Client: What surface of the target does this minibinder cover?

Consultant: A patch of helices and loops on a Fur family transcriptional regulator, mixing lysines and arginines with small polar residues. Structures and changes in binding all come from computer predictions, with nothing measured in a lab.

Client: Here is the target: MNNEDNILKAANLKTTKKRMIILSVLNNSDSPLTSEDILEQTSKEVNINLSTIYRALNALTDKGILLKQLSNDGKTYYQINNREHKHQLVCSLCNKIILVSCCPLKKFENDLCEETGFTITSHNLEFTGICPECAKKL

And the starting binder: GIYYLEVYPMPDPNMFDVEVYDENDEPDADIVISAKDGKPTIIEADVYYDGATVSLDDDGNLVLTVDGEKRTYPVRNADGKPSVEQILAQL

Predicted starting complex, target first:
């Protein structure tokens, strides 16, 4: 029984071949992906339409399986929502993307929960800066 | 429950992908149909909902049953040749 099957069943989502392939692509990716990136990679394994991908991504996001983030480039990116979720650090000069694996907001979110009584289920955080290679050229 | 179909082309023009969804946009079935040579055949059918069935009847029409609600879709055009357009026209 693979990990994708267990994730879908735990969320009461049907374990379709197309959903499992989408999750597999995201699980194996070192970086967040756009819907077009996901289409390109899943199309290597199955006949799939972009509307089907959006429908699956919406279902997976609504169940908290994926995180959805709007980037400074105007594109929406998706990644697996795990305990060590990652945030993008984007170079503003060359668009190099690094995933930051340690979420800096954990303590802040805990403080918010204590102050407000809210259960925080998601946040949106992206860092923009200048990578070391570009910084050398300044 | 209630369902709708999405029909997509495949690289083979005689083949098409049919996705069946319930009223909550949850998939009930994924079906690949060939209408090649005027003989509709189900190439692949993945059924994800126990109340859903997919078959071809004796006339070669696609038959979908979801919770007892039966829908029949002809896979052939008026002169008996396979037609993706006829399936799309019934959606």
């Amino acid at each position: 029984m693979n990990n994708e099957d267990n994730i879908l069943k735990a969320a009461n989502l049907k374990t379709t071949k197309k959903r499992m392939i989408i999750l597999s692509v995201l699980n194996n990716s070192d970086s967040p992906l756009t819907s077009e990136d996901i289409l390109e990679q899943t199309s290597k394994e199955v006949n799939i339409n972009l509307s089907t991908i959006y429908r699956a991504l919406n279902a997976l996001t609504d169940k908290g399986i994926l995180l959805k983030q709007l980037s400074n480039d105007g594109k929406t990116y998706y990644q697996i929502n795990n305990r060590e979720h990652k945030h993008q650090l984007v170079c503003s000069l060359c668009n190099k993307i690094i995933l930051v694996s340690c979420c800096p907001l954990k303590k802040f979110e805990n403080d918010l929960c204590e102050e407000t009584g809210f259960t925080i289920t998601s946040h949106n955080l992206e860092f923009t800066g200048i990578c070391p290679e570009c910084a050398k050229k300044l | 429950g209630i369902y709708y179909l999405e029909v997509y082309p495949m690289p083979d023009p005689n083949m098409f992908d049919v996705e069946v969804y319930d009223e909550n946009d949850e998939p009930d079935a994924d079906i690949v149909i060939s209408a090649k040579d005027g003989k509709p055949t189900i190439i692949e059918a993945d059924v994800y909902y126990d109340g859903a069935t997919v078959s071809l009847d004796d006339d070669g029409n696609l038959v979908l049953t979801v919770d007892g609600e039966k829908r029949t879709y002809p896979v052939r055009n008026a002169d008996g040749k396979p037609s993706v357009e006829q399936i799309l026209a019934q959606l």

Where do they meet?

Consultant: The binder's strands and loops cover target residues L13 to R19, N47 to N49, S51, T52, R55 and A59. Every mutation is in the binder, and each mutant is built on and compared with the reference, the best design so far.

Client: What happens with E19R and D25Q?

Consultant: E19, on strand 2, forms a salt bridge with target K18 and hydrogen-bonds to target T52; loop residue D25 grazes target R55. The mutant ranks far worse, with no reliable binding pose. Arginine probably repels the lysine that glutamate attracted.

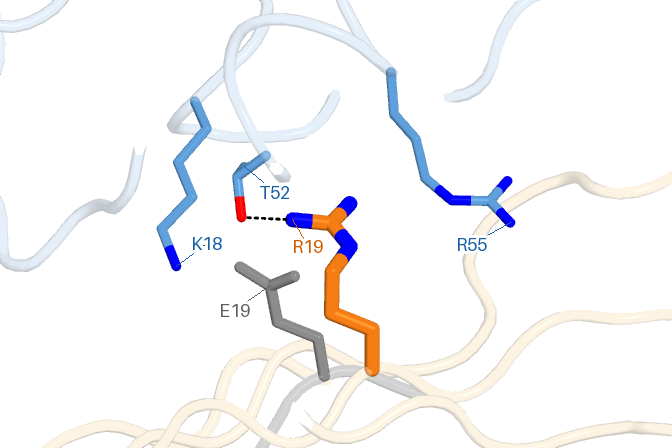
E19R near target K18, T52 and R55, with the old side chain gray, the new one orange and target residues blue. Only one of the repeated predictions is pictured each time, with dashes for its possible hydrogen bonds; the text follows the consensus of the predictions, so the two can differ.

Client: And M10Q with E26M?

Consultant: Both are in loops: M10 rests on target N47, and E26 pairs with target R19. Predicted binding is weaker. Q10 keeps its contact, but M26 only brushes target L13 and R19, so the lost charge pair is the likelier cause.

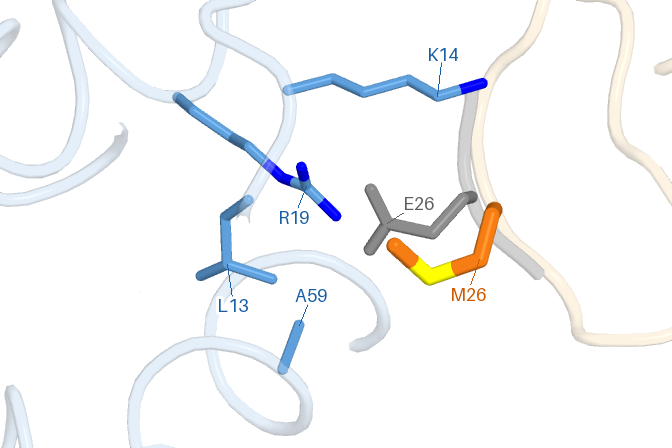
E26M with target L13, K14, R19 and A59.

Client: What about D17N and K70S?

Consultant: D17, on strand 2, pairs with target K18 and hydrogen-bonds to target N47; K70, on strand 7, makes no lasting contact. The modelled interface improves, and both mutations enter the reference. N17 hydrogen-bonds to target K18, which gains a salt bridge with binder D30, while binder Y8 bonds to target R55. That rearrangement may help, though neither mutation is tested alone.

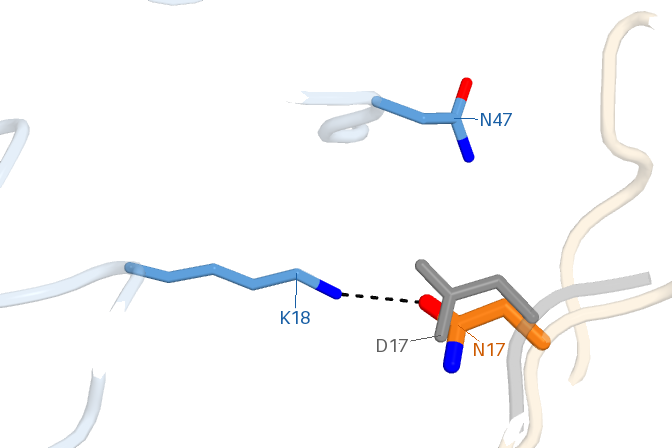
D17N with target K18 and N47.

Client: How about D30E with Y48M?

Consultant: D30, on strand 3, has that bridge to target K18, and loop residue Y48 lies against target K14 and T16. The interface deteriorates sharply in the model. M48 keeps those contacts, but E30 only packs against target T16 and K18, and binder D46 loses its bridge to target K17. The longer acid may overshoot its partner.

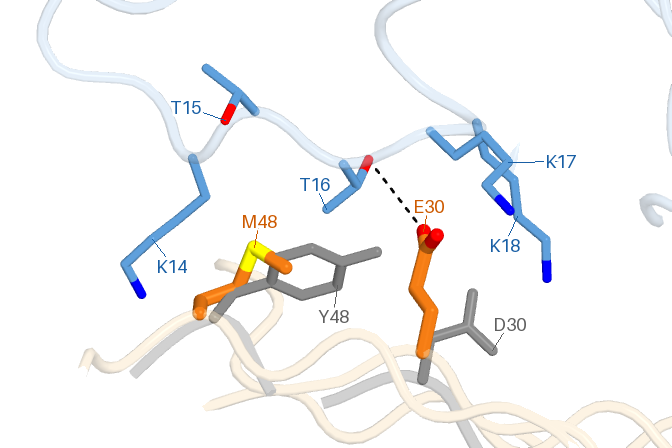
Y48M and D30E with target K14, T15, T16, K17 and K18.

Client: And P27Q with E44D?

Consultant: Loop residue P27 nestles against target K14, T16 and R19, its backbone bonding to K14. E44, on strand 4, pairs with target K17. This ranks worse. Q27 retains only the backbone bond, and D44 seems too short to sustain the salt bridge.

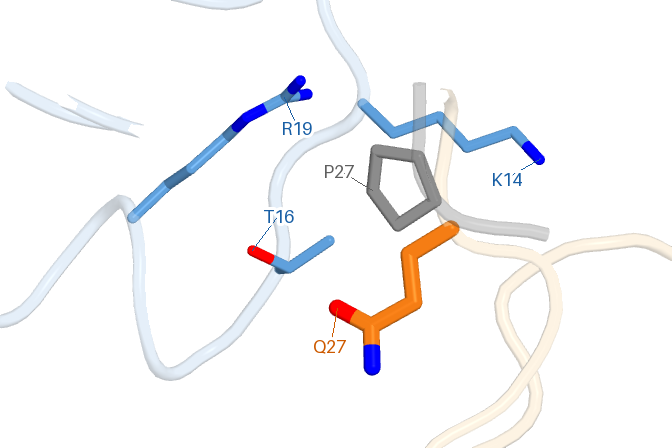
P27Q with target K14, T16 and R19.

Client: What do E6M and Y8F do?

Consultant: On strand 1, E6 pairs with target R55, while Y8 bonds to it and leans on target N49 and S51. Predicted binding is about unchanged, and the reference stays. M6 still packs against target R55 and F8 against target N49, suggesting that the lost polar links are dispensable.

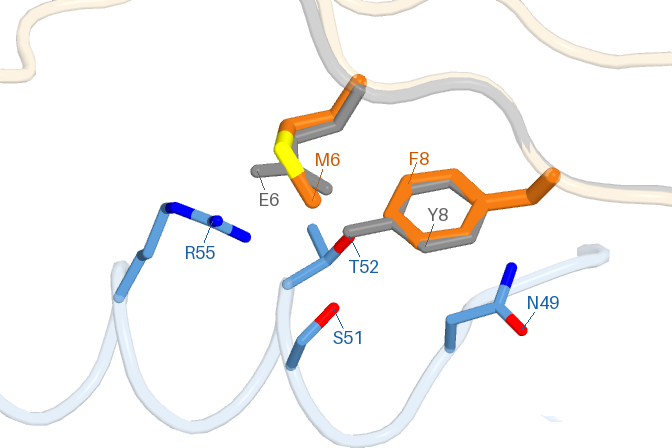
Y8F and E6M with target N49, S51, T52 and R55.

Client: What about E19L and Y49F?

Consultant: E19 links target K18 and T52; loop residue Y49 skims target K14. The modelled interface deteriorates. F49 makes no stable contact, and L19 touches target T52 but can form neither a salt bridge nor a side-chain hydrogen bond, which probably explains the loss.

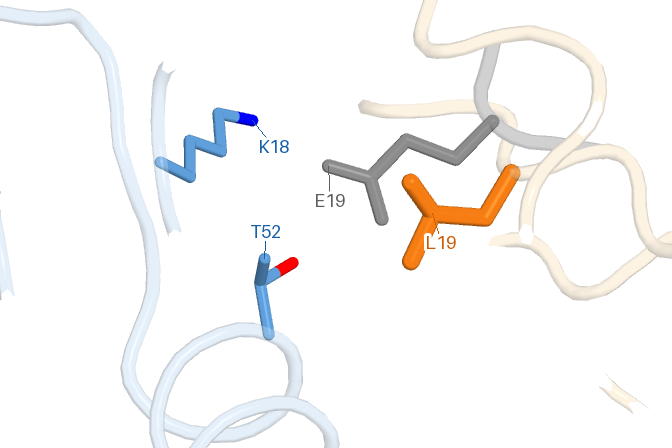
E19L with target K18 and T52.

Client: And Y8K with E44R?

Consultant: Y8 touches target N49, S51 and R55, and E44 pairs with target K17. Predicted binding is much weaker, and the model finds no dependable pose. Two new positive charges facing a basic surface plausibly cause repulsion.

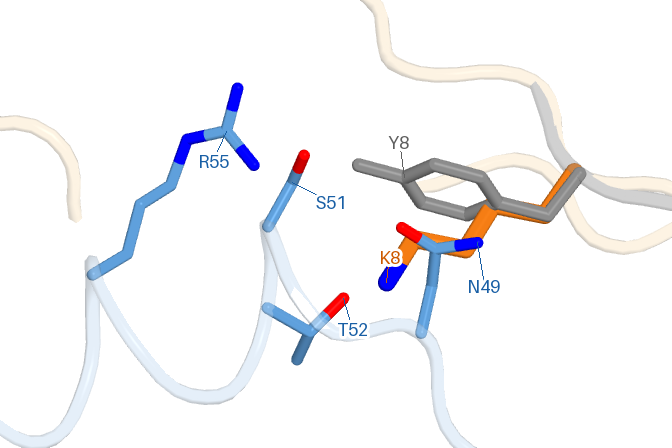
Y8K, overlaid on the earlier pose, with target N49, S51, T52 and R55.

Client: How does E19R fare alongside Y49Q?

Consultant: E19 holds target K18 and T52, whereas Y49 hardly reaches target K14. It ranks far worse, without a trustworthy pose. Seeing this with two different companion mutations points to the charge reversal at position 19.

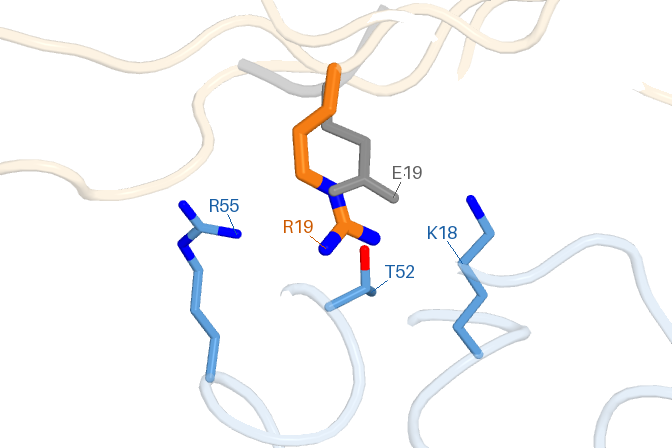
E19R, overlaid on the earlier pose, with target K18, T52 and R55.

Client: What about N17Q and Y21D?

Consultant: On strand 2, N17 bonds to target K18, and Y21 lies against target R55. The modelled interface deteriorates badly, and the binder shifts. Q17 bonds to target N49 and T52 instead, and D21 pairs with target R55. A new salt bridge apparently cannot offset losing the ring and the original fit.

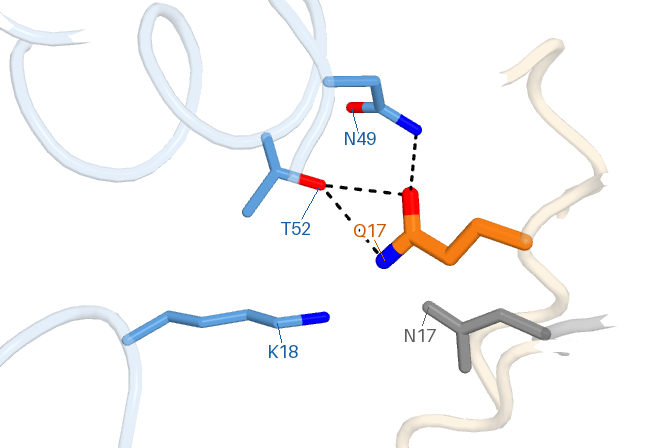
N17Q with target K18, N49 and T52.

Client: And Y8M with Y21F?

Consultant: Both tyrosines contact target R55, with Y8 also on target N49 and S51. The mutant ranks worse. F21 still packs against the arginine, while M8 settles on target N47, I48 and N49. Position 8 may prefer a ring of tyrosine's size, though Y21's missing hydroxyl could also matter.

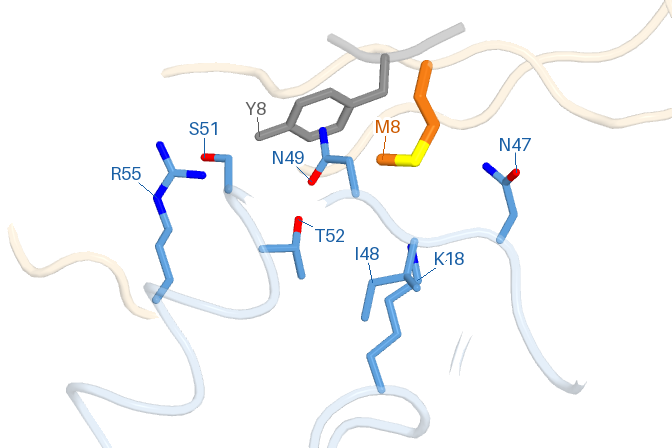
Y8M with target K18, N47, I48, N49, S51, T52 and R55.

Client: What comes of E6N and P27E?

Consultant: E6 pairs with target R55, and P27 sits against target K14, T16 and R19. The ranking hardly moves, so neither is kept. N6 bonds to target N49 and T52, and E27 preserves just the backbone bond to target K14. Negative charge near basic residues may compensate for the lost proline packing.

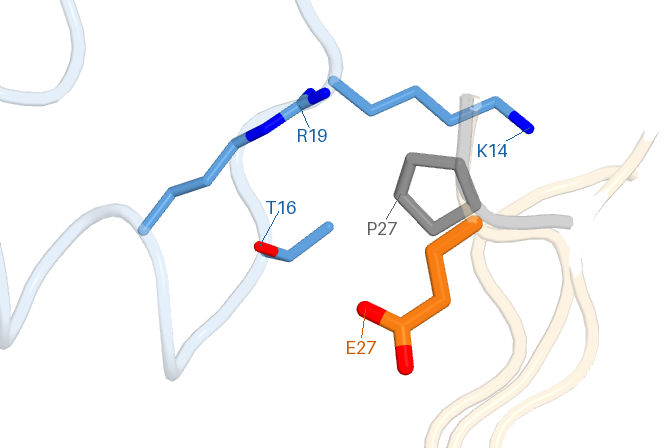
P27E with target K14, T16 and R19.

Client: And P27V with D30N?

Consultant: P27 contacts target K14, T16 and R19; D30 pairs with target K18. Predicted binding is far weaker. V27 touches only target K14, without the backbone bond, N30 scarcely meets target K18, and binder D28 loses its bridge to target K14. Losing two charge pairs probably loosens this region.

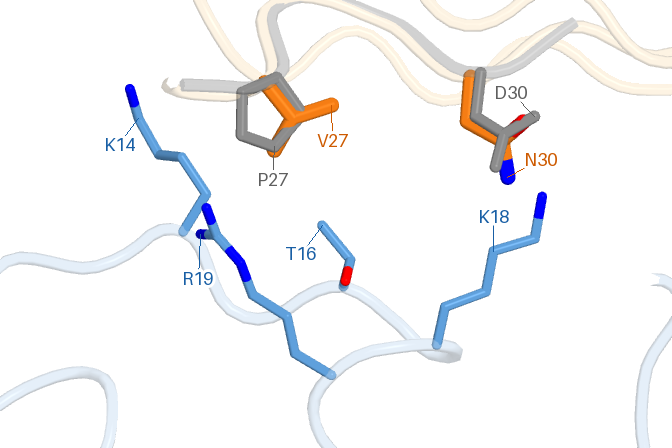
P27V and D30N with target K14, T16, K18 and R19.

Client: How about E26Q and Y48F?

Consultant: E26 pairs with target R19 and bonds to the backbone of target K14; Y48 covers target K14 and T16. The modelled interface deteriorates. F48 keeps its packing and adds a backbone bond to target K14, while Q26 offers target R19 only a hydrogen bond. The missing charge is again the likely cost.

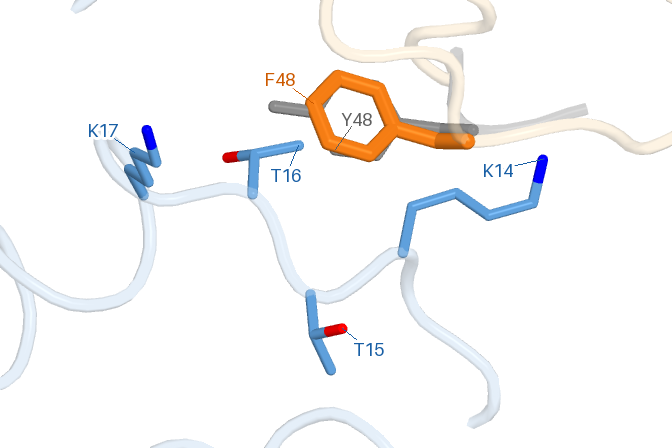
Y48F with target K14, T15, T16 and K17.

Client: What if E6N comes with Y48D?

Consultant: E6 engages target R55, and Y48 rests on target K14 and T16. This ranks worse. N6 again bonds to target N49 and T52, but D48 loses touch with the target. Since E6N appeared in a neutral mutant, losing the ring is the stronger suspect.

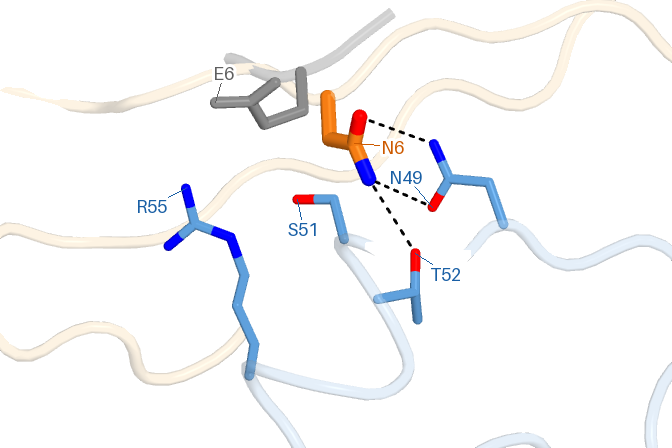
E6N with target N49, S51, T52 and R55.

Client: And Y8W with E26I?

Consultant: Y8 meets target N49, S51 and R55; E26 holds target R19 and K14. Predicted binding is much weaker, with no convincing pose. Tryptophan may be too bulky, and isoleucine cannot pair with arginine, but their effects cannot be separated.

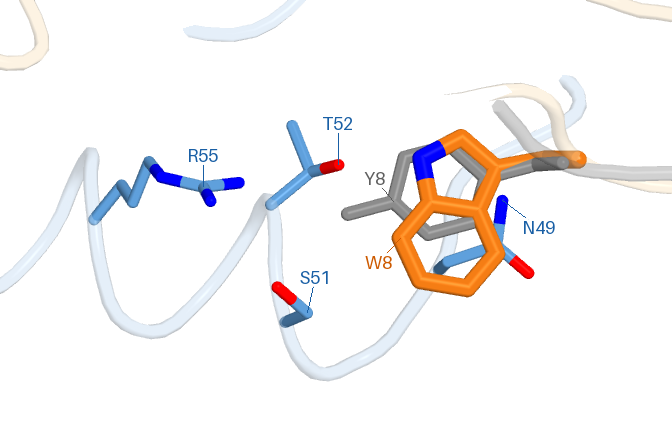
Y8W with target N49, S51, T52 and R55.

Client: What about E6D and M10D?

Consultant: E6 packs and pairs with target R55, and M10 lies on target N47. Predicted binding is stronger, so this becomes the reference. D6 keeps both interactions and adds a hydrogen bond to target N49, while D10 barely reaches target N47. Binder Y8 trades its bond to target R55 for one to target K18 and packs on target N47 and I48. The new bond at position 6 or the extra negative charge may be responsible.

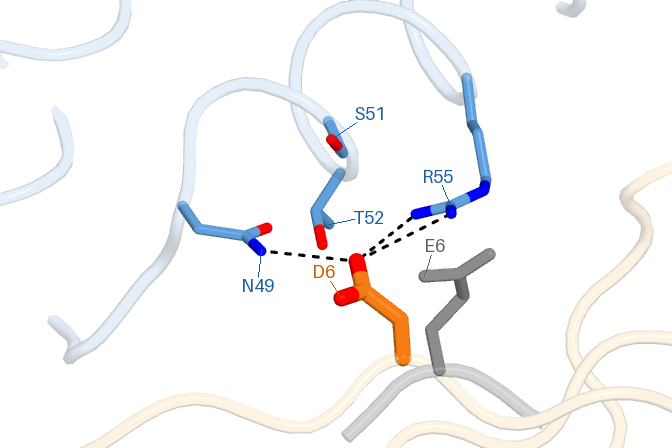
E6D with target N49, S51, T52 and R55.

Client: And E19D with Y21W?

Consultant: E19 links target K18 and T52, and Y21 rests on target R55. The mutant ranks far worse. D19 keeps both polar links but stops packing on target T52, which W21 now touches along with R55. The contacts explain little of so large a drop.

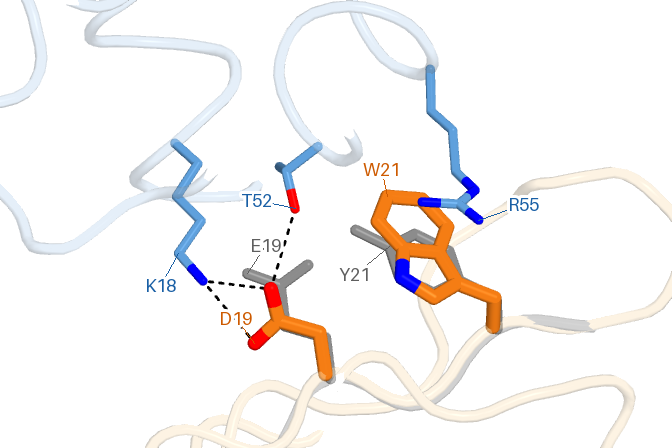
E19D and Y21W with target K18, T52 and R55.

Client: What about E19P and E26K?

Consultant: These glutamates pair with target K18 and R19, respectively. The modelled interface deteriorates severely, leaving no credible pose. Proline removes an acid and may distort strand 2, while lysine probably repels the arginine.

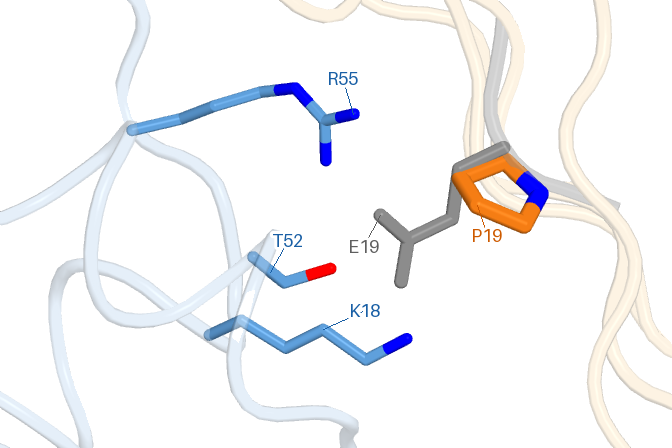
E19P, overlaid on the earlier pose, with target K18, T52 and R55.

Client: Which design is best overall?

Consultant: The one carrying E6D, M10D, D17N and K70S. It ranks far better than the start, with a confidently predicted interface, though whether it really binds is unknown.

Its sequence is: GIYYLDVYPDPDPNMFNVEVYDENDEPDADIVISAKDGKPTIIEADVYYDGATVSLDDDGNLVLTVDGESRTYPVRNADGKPSVEQILAQL

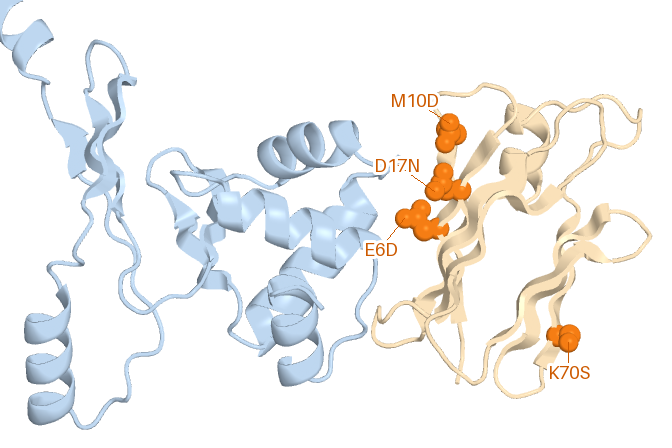
The final complex, with the target pale blue, the binder pale orange and side chains that differ from the start as orange spheres.

Client: So what does this target want from a binder?

Consultant: The predictions favor acids matched in reach to its basic residues: binder E19 and D30 at target K18, E26 at target R19, D28 at target K14, and E44 at target K17. D6 suits target R55 and N49, although position 6 tolerates neutral residues.

They also favor rings lying against the surface: binder Y8 over target N47 to N49, Y21 on target R55, and Y48 on target K14 and T16. Binder P27 adds packing and a backbone bond to target K14, and N17 a hydrogen bond to target N47.

Because mutations come in pairs, individual preferences remain inferences. Still, the predictions argue against adding positive charge at the interface, neutralizing positions 19, 26 or 30, changing the length of the acids at 19, 30 or 44, and replacing the interface tyrosines with much smaller or bulkier side chains.